Designing a minibinder for ribosomal RNA large subunit methyltransferase H

The starting design is a helical minibinder of 63 residues, and modelling cannot say with confidence how it sits on its target, ribosomal RNA large subunit methyltransferase H from Bacteria candidate phyla. Plausible as they may look, all structures and binding effects here are computed, not measured.

Target sequence: MSIITIKAVGKLTEDWQKQAIFKYEKFLRPHFSLNTIELPDGHKGTAKPDISKTKSVEADALLKGILQDTLVVALNASGKQYDSHAFASQLTEWSNRSRNIVFLIGGSWGLDEKIFSRANAVLSLGKLTLPHALARIVLLEQLYRAETIIRGGTYHK

Starting binder: MTEEEELRLNARRVARIIRILEDNGGSKAGIEAAERYMAENDSSEFFRRLLEEVRRTIERRQS

Predicted complex (target, then binder):
């Protein structure tokens, strides 16, 4: 299985978020090479943020250091939704195409167009735009469920 | 309850809350329905904060 990196704009500010994410990462690490990179909000410290500039700054940070051959998956409500078996199959296909898979989670204003121009795929976790911490939790849960399907486990009920 | 069992329970609750909100288009009625679901499950501060965070995100994106 490929190296999976989650790059997310925003910090975990609440203990419940940290605890949930810590538990999923603990269960995933024996099965996935998983890295998480948190990036600051692009408008932090600004009294009246320019939304377009904020999104652009955040996109530059999200894309920084991503190699040309990395498979980039952008998280956005407009993307493709998968049931659990379809996602497990898709994750396997992505792993066959690249050693490195990066999931990108935008900040409060969503992802800039340059993210979609780079992305190899756009993934939707549902019809509603989720807060970044919840998006991370849901993504991790979907990854864990996909892993259990791939290895024939029973978690996915 | 084991750590893994607790994780499964919390994941099911999160998924159900998201489904309730999606079925109601993120409306006030949907938030109230999610609150009722959580009241039946002896909800904690965890789920109150989760709903507040979702509400804020929906309002920001829709305004």
């Amino acid at each position: 299985m490929s190296i999976i990196t989650i790059k997310a704009v925003g910090k975990l500010t609440e203990d419940w978020q940290k605890q949930a994410i810590f538990k999923y990462e603990k269960f995933l690490r024996p099965h996935f090479s998983l890295n998480t990179i948190e990036l600051p909000d692009g408008h932090k410290g600004t009294a009246k943020p320019d939304i377009s500039k904020t999104k652009s700054v955040e996109a530059d940070a999200l894309l920084k250091g991503i190699l040309q051959d990395t498979l980039v998956v952008a998280l956005n409500a407009s993307g493709k939704q998968y049931d659990s078996h379809a996602f497990a199959s898709q994750l396997t296909e992505w792993s066959n195409r690249s050693r490195n898979i990066v999931f990108l989670i935008g900040g409060s204003w969503g992802l800039d167009e340059k993210i979609f121009s780079r992305a190899n795929a756009v993934l939707s976790l549902g019809k509603l735009t989720l807060p970044h911490a919840l998006a991370r939790i849901v993504l991790l849960e979907q990854l864990y469920r996909a892993e259990t399907i791939i290895r024939g486990g029973t978690y996915h009920k | 309850m084991t750590e893994e069992e607790e994780l499964r329970l919390n994941a099911r609750r999160v998924a159900r809350i998201i489904r309730i909100l999606e079925d109601n288009g993120g409306s006030k009625a949907g938030i109230e329905a999610a609150e009722r679901y959580m009241a039946e499950n002896d909800s904690s501060e965890f789920f109150r904060r989760l709903l507040e965070e979702v509400r804020r995100t929906i309002e920001r994106r829709q305004s």

Each candidate adds mutations to the best design so far. They arrive in groups, so an outcome belongs to the whole group.

1. What do E3R+R8Y+E53K do to the binder's affinity? Predicted affinity decreases. Glutamates in the binder's first and third helices turn positive, and a first-helix arginine turns aromatic. Neither version settles into a reliable position, so contacts cannot explain the drop.

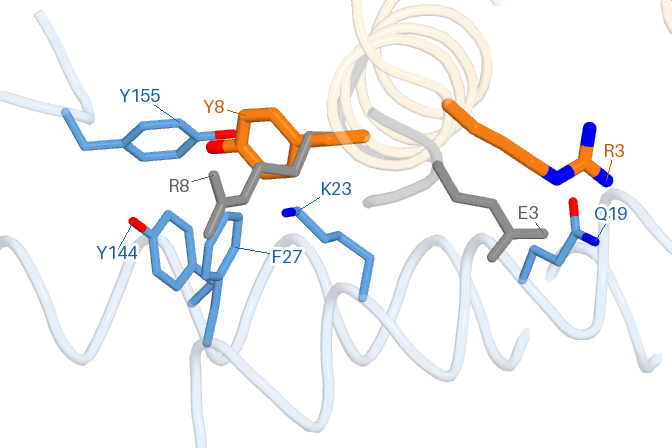
R8Y and E3R near target Lys23, Phe27 and Tyr144, with the old binder laid onto the new pose, old side chains gray, new ones orange and target residues blue. Here and below, any dashes link polar atoms that lie close in one sampled model; the text counts only contacts that most of the models share.

2. Is V14A+F46Y likely to make the binder stickier? No, it is predicted to be less sticky. The binder loses hydrophobic bulk in its first helix and gains a hydroxyl on a third-helix ring, while its placement stays uncertain.

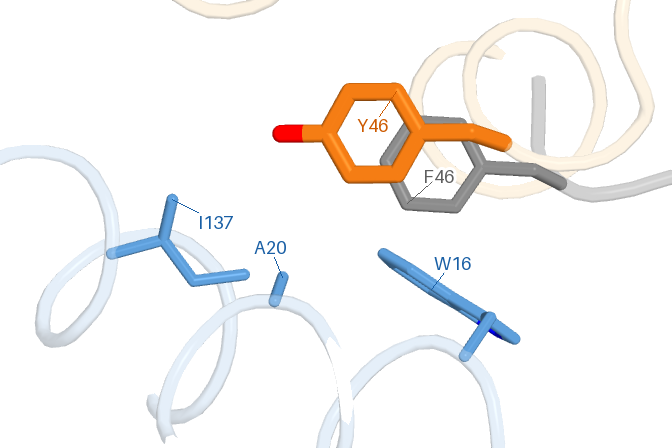
F46Y with target Trp16, Ala20 and Ile137.

3. Does I18L+F46Y+L50N outperform the best design so far? No, it underperforms in the prediction. Alongside a conservative first-helix swap, two hydrophobic third-helix residues become more polar. That may cost greasy surface, but there is no dependable interface to check.

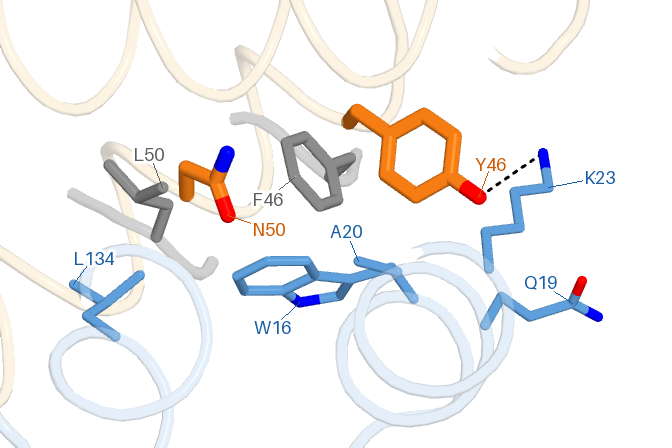
F46Y and L50N with target Trp16, Ala20 and Leu134.

4. After R49W+T57F, how well does the binder bind? About as well as before, the model suggests. Large aromatic rings on the third helix do not give it a definite seat, and the starting design stays.

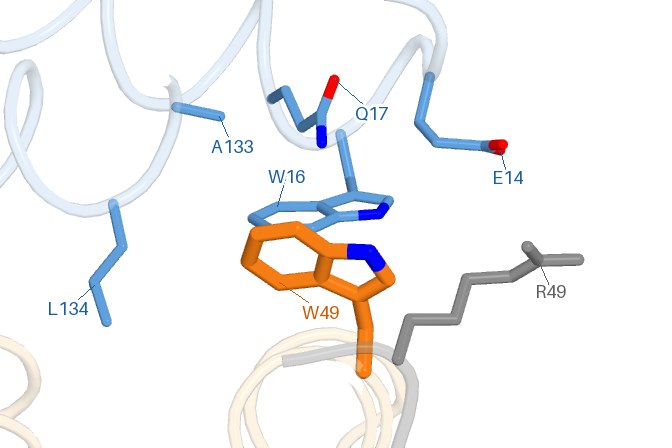
R49W with target Trp16, Gln17 and Leu134.

5. How does E3Q+E4K+V14H affect affinity? Computed affinity falls. The first helix loses negative charge near its start and trades a valine for a polar ring. With docking still unresolved, the cause is unclear.

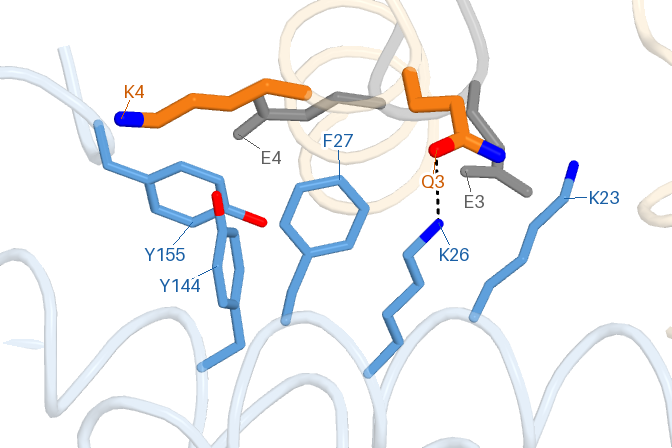
E4K and E3Q with target Lys23, Lys26 and Phe27.

6. Would F46V+R49F+E53L make the binder stickier? No, it is expected to be less sticky. The third helix gives up one ring and swaps two charged residues for hydrophobic ones, but the greasier helix finds no clear resting place.

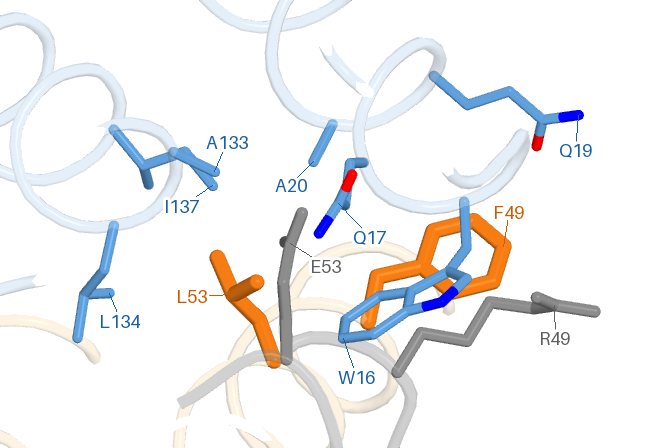
E53L and R49F near target Trp16, Gln17 and Leu134, with the old binder laid onto the new pose.

7. Does E3A+L7M beat the best design so far? No, its predicted binding is weaker. The first helix sheds an acid and exchanges a branched side chain for a flexible one, with no trustworthy contacts to interpret.

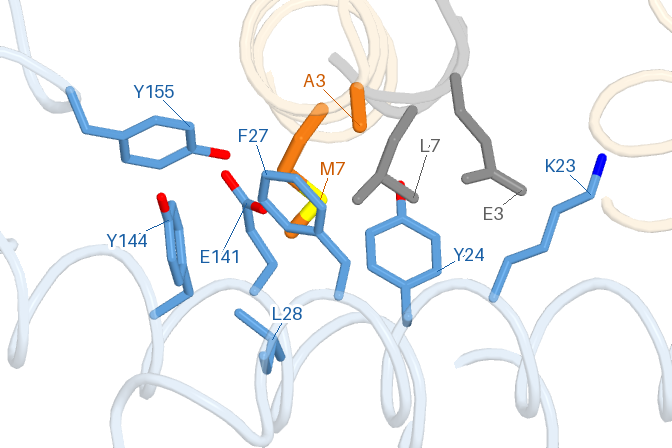
L7M and E3A with target Lys23, Tyr24, Phe27 and Tyr144.

8. How well does the binder bind with E6F+E53A? Less well than before, by prediction. Nonpolar residues replace glutamates in the first and third helices, and the binder's position remains undetermined.

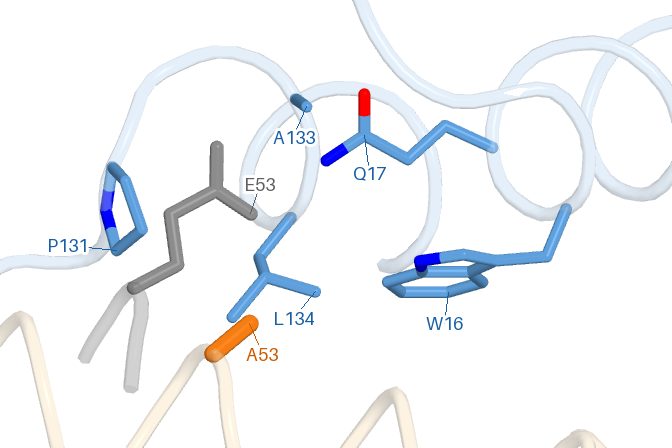
E53A with target Trp16, Pro131 and Leu134.

9. What effect does R8Q+E22D+R61E have on affinity? No discernible effect is predicted. Removing arginines from the first and third helices and shortening a first-helix acid leaves the placement uncertain, so the starting design remains the reference.

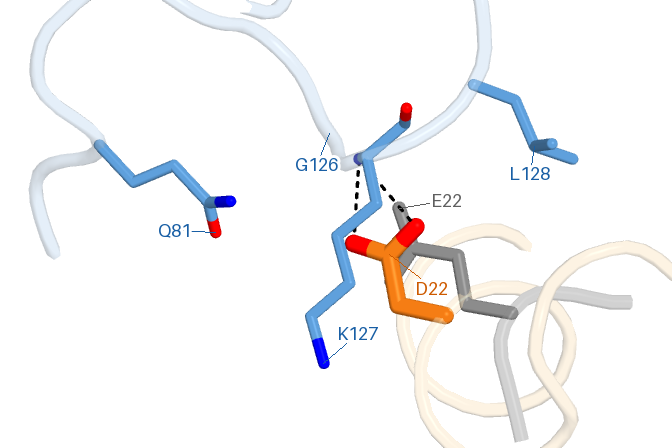
E22D with target Gln81, Gly126 and Lys127.

10. Is A11S+V54G+R61Q likely to make the binder stickier? Yes, it is predicted to be stickier, and these mutations are carried forward. A defined pose now emerges. On the binder's first helix, Ser11 hydrogen bonds to target Glu141 and Arg145, which an alanine side chain cannot do. On its third helix, Gly54 grazes target Pro131, and Gln61 hydrogen bonds to the backbone of target Ser108. The new hydroxyl may help fix the orientation, while glycine may leave room for a closer approach.

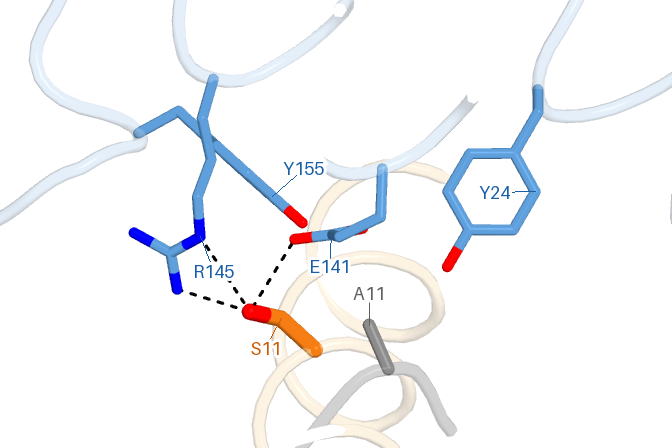
A11S with target Tyr24, Glu141 and Arg145.

11. Does N10Q+L50F+T57V outperform the best design so far? Yes, by a large predicted margin, and all three mutations stay. Binder Asn10 only brushed target Tyr24, whereas the longer Gln10 lies against Tyr24 and Ala20 and hydrogen bonds to the Ala20 backbone. Binder Phe50 keeps leucine's contact with target Leu134 and trades Ala133 for Trp16. Binder Val57 rests on target Pro131, where threonine only skimmed Ser108. Better-matched nonpolar surfaces plausibly help.

The pose also shifts. Binder Leu7, Ser11 and Val14 gain packing with target Lys23, Tyr144 and Ile137, respectively, while some contacts go, including binder Glu53's hydrogen bond to target Gln17.

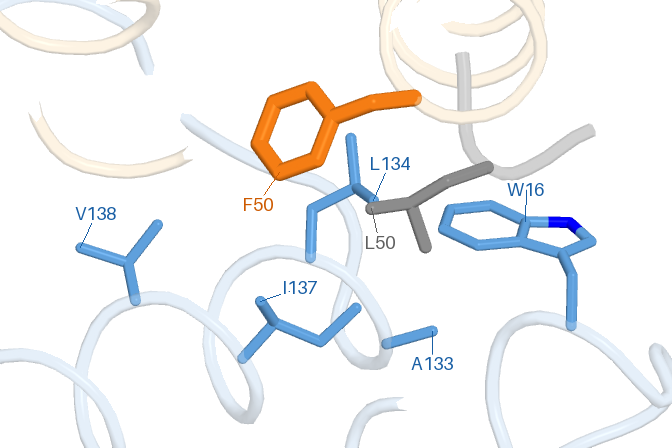
L50F with target Trp16, Leu134 and Val138.

12. After E22D+E53I, how well does the binder bind? Far less well, according to the prediction. Binder Asp22 keeps glutamate's contacts with target Gln81, Gly126 and Lys127, and Ile53 adds target Trp16 and Pro131 to the existing Leu134 contact. Those local changes do not explain the loss. Elsewhere, binder Glu6 loses its salt bridge to target Lys23 and binder Gln10 lets go of target Ala20, which may matter more.

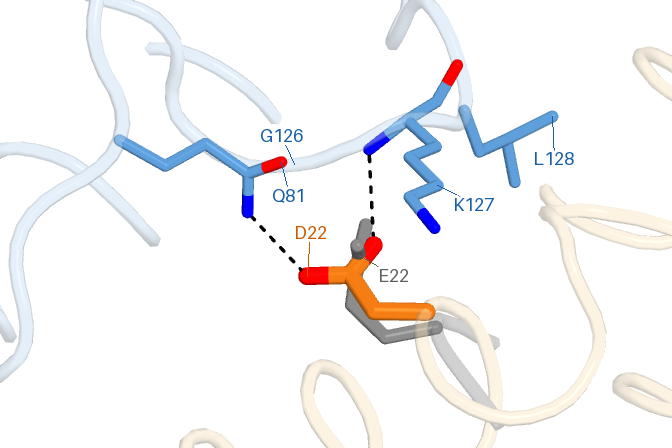
E22D with target Gln81, Gly126, Lys127 and Leu128.

13. What does R12E+V14A+F46L do to affinity? Predicted affinity drops sharply, and the defined pose disappears. Binder Arg12 had no stable partner on the target, but Val14 nestled against target Ile137, Val138 and Glu141, and binder Phe46 against target Trp16 and Ala20. Shrinking both probably leaves gaps, though the charge reversal could contribute.

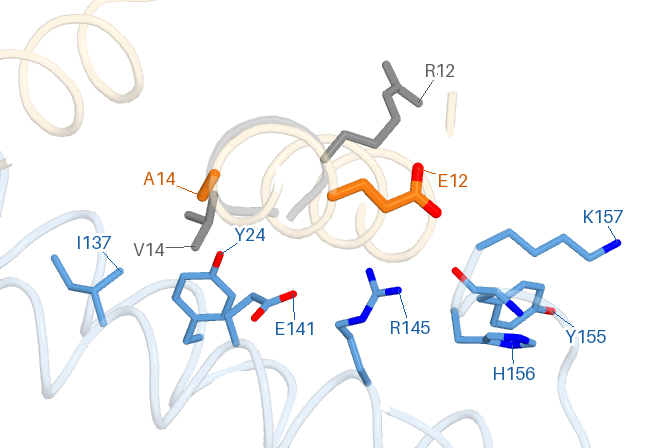
V14A and R12E with target Ile137, Glu141 and Arg145.

14. Would I18M+R49K make the binder stickier? Yes, it is expected to be stickier, and it becomes the best design so far. Binder Met18 touches target Val138 as isoleucine did, and binder Lys49 lies against target Trp16 as arginine did. The gain may be indirect, since binder Glu22 now forms a salt bridge with target Lys127. Meanwhile, binder Val14 and Leu21 lose their packing with target Ile137 and Leu128, respectively.

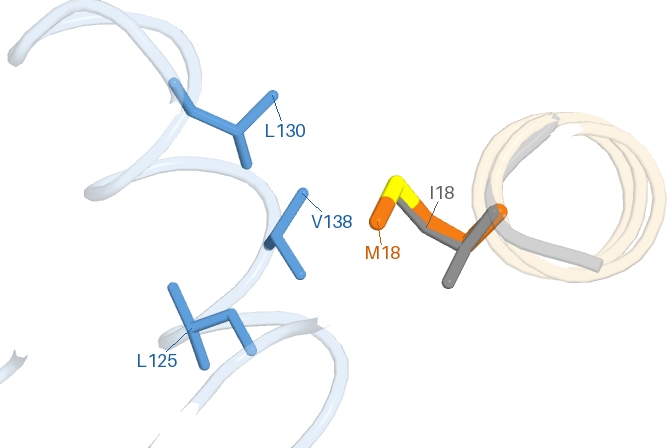
I18M with target Leu125, Leu130 and Val138.

15. Does R8Q+E22Q+G26A beat the best design so far? No, it is predicted to fall far short. Binder Gln8 and the loop residue Ala26 sit more snugly against target Tyr144 and Leu128, respectively. But neutral Gln22, while hydrogen bonding to target Gln81, loses glutamate's salt bridge and backbone hydrogen bond to target Lys127. Binder Gln10 also leaves target Ala20. The added contacts apparently cannot replace these.

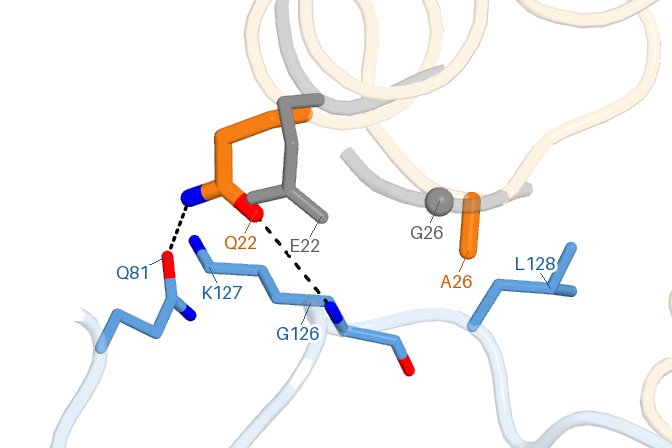
E22Q and G26A with target Gln81, Lys127 and Leu128.

16. How well does the binder bind with E3K+R8L+Q10F? Much less well, in the model. Binder Glu3 formed a salt bridge with target Lys26, and Lys3 puts a like charge there. Binder Phe10 still covers target Ala20 and Tyr24, but its ring cannot make glutamine's hydrogen bond. Binder Leu8, like arginine, is only in light contact with target Tyr144. Repulsion and lost polar contacts, including binder Glu6's bridge to target Lys23, are likely causes.

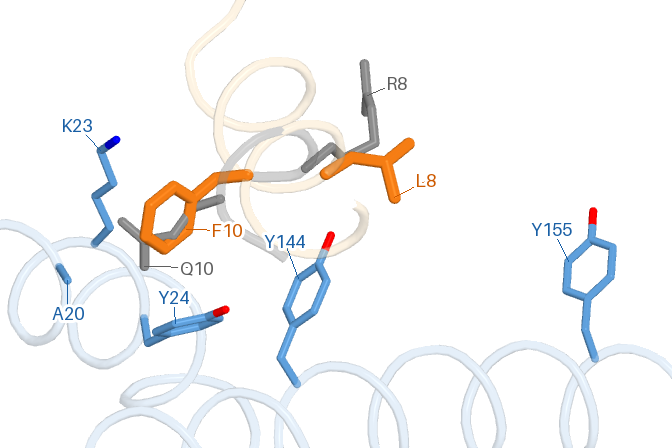
Q10F and R8L with target Ala20, Tyr24 and Tyr144.

17. How does E6W+A15N+G25Q affect affinity? Computed affinity falls steeply, and the binder no longer docks reliably. Tryptophan removes the charge that paired binder Glu6 with target Lys23. Binder Ala15 sat just at the edge of target Glu141 and Arg145, and the binder's loop residue Gly25 grazed target Lys127, so larger side chains may crowd those spots.

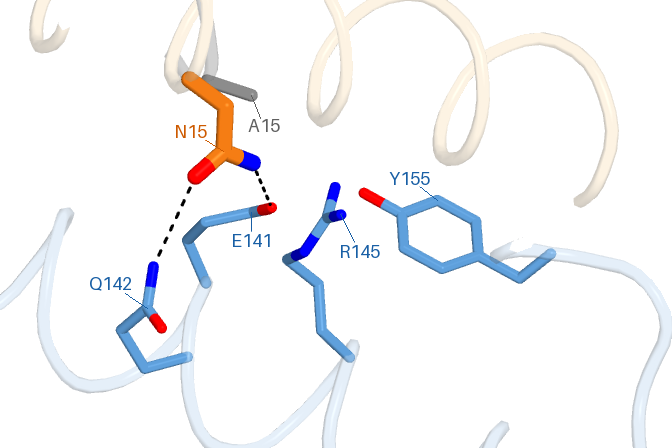
A15N with target Glu141, Gln142 and Arg145.

18. Is E3D+L7I+L21E likely to make the binder stickier? No, it is predicted to be less sticky. Binder Asp3 keeps the salt bridge to target Lys26, and binder Ile7 keeps leucine's target neighbors, Lys23, Tyr24, Phe27 and Tyr144. Binder Glu21 presses against target Leu128, which leucine only brushed, and binder Glu22 slips off target Gly126. A charge beside a greasy side chain may be costly, but the contacts do not settle it.

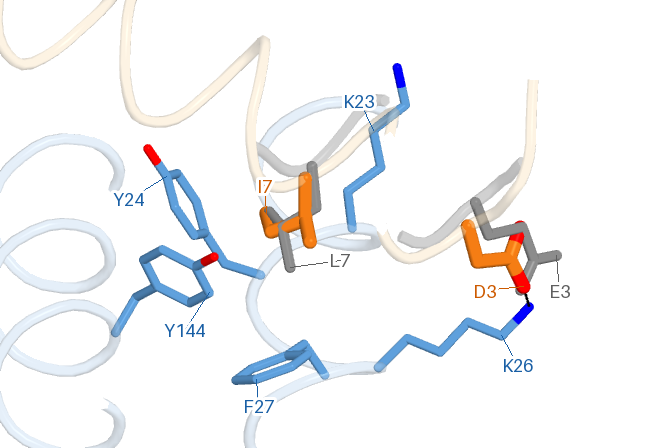
L7I and E3D with target Lys23, Tyr24, Lys26, Phe27 and Tyr144.

The best design overall is candidate 14, carrying N10Q+A11S+I18M+R49K+L50F+V54G+T57V+R61Q. It is predicted to bind far better than the start, with a confidently modelled interface.

Final binder: MTEEEELRLQSRRVARIMRILEDNGGSKAGIEAAERYMAENDSSEFFRKFLEEGRRVIERQQS

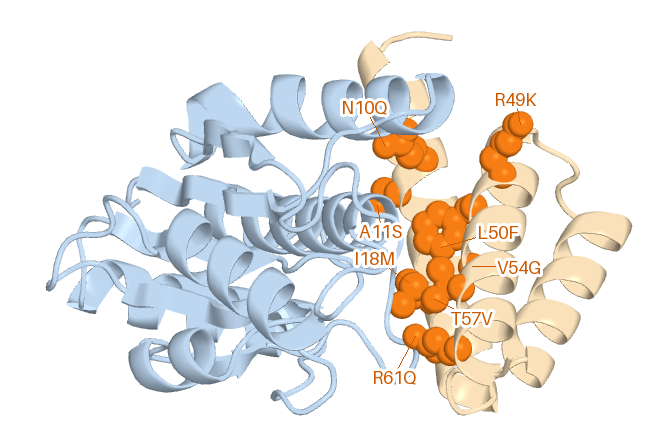
The whole final complex, with the target pale blue, the binder pale orange and side chains that differ from the start as orange spheres.

So what does this target want? The predictions favor hydrophobic packing from the binder's first and third helices. On the first, Leu7 sits by target Tyr24, Phe27 and Tyr144, while Val14 and Met18 meet target Val138. On the third, aromatic Phe46 and Phe50 and the long side chain of Lys49 gather around target Trp16. Binder Glu53 lies against target Pro131 and Leu134, and small nonpolar Val57 and Ile58 cover target Pro131 and Leu128, respectively.

They also favor well-placed polar partners: glutamates at binder positions 3, 6 and 22 for target Lys26, Lys23 and Lys127, glutamine at 10 for the target's Ala20 backbone, and serine at 11 for target Glu141.

The predictions argue against neutralizing or reversing those acids, shrinking binder Val14 or Phe46, replacing Glu53, or adding bulk at binder positions 15 and 25, although none of these changes was tested alone. Extra packing is not enough in itself, as several candidates gain it and still lose predicted affinity.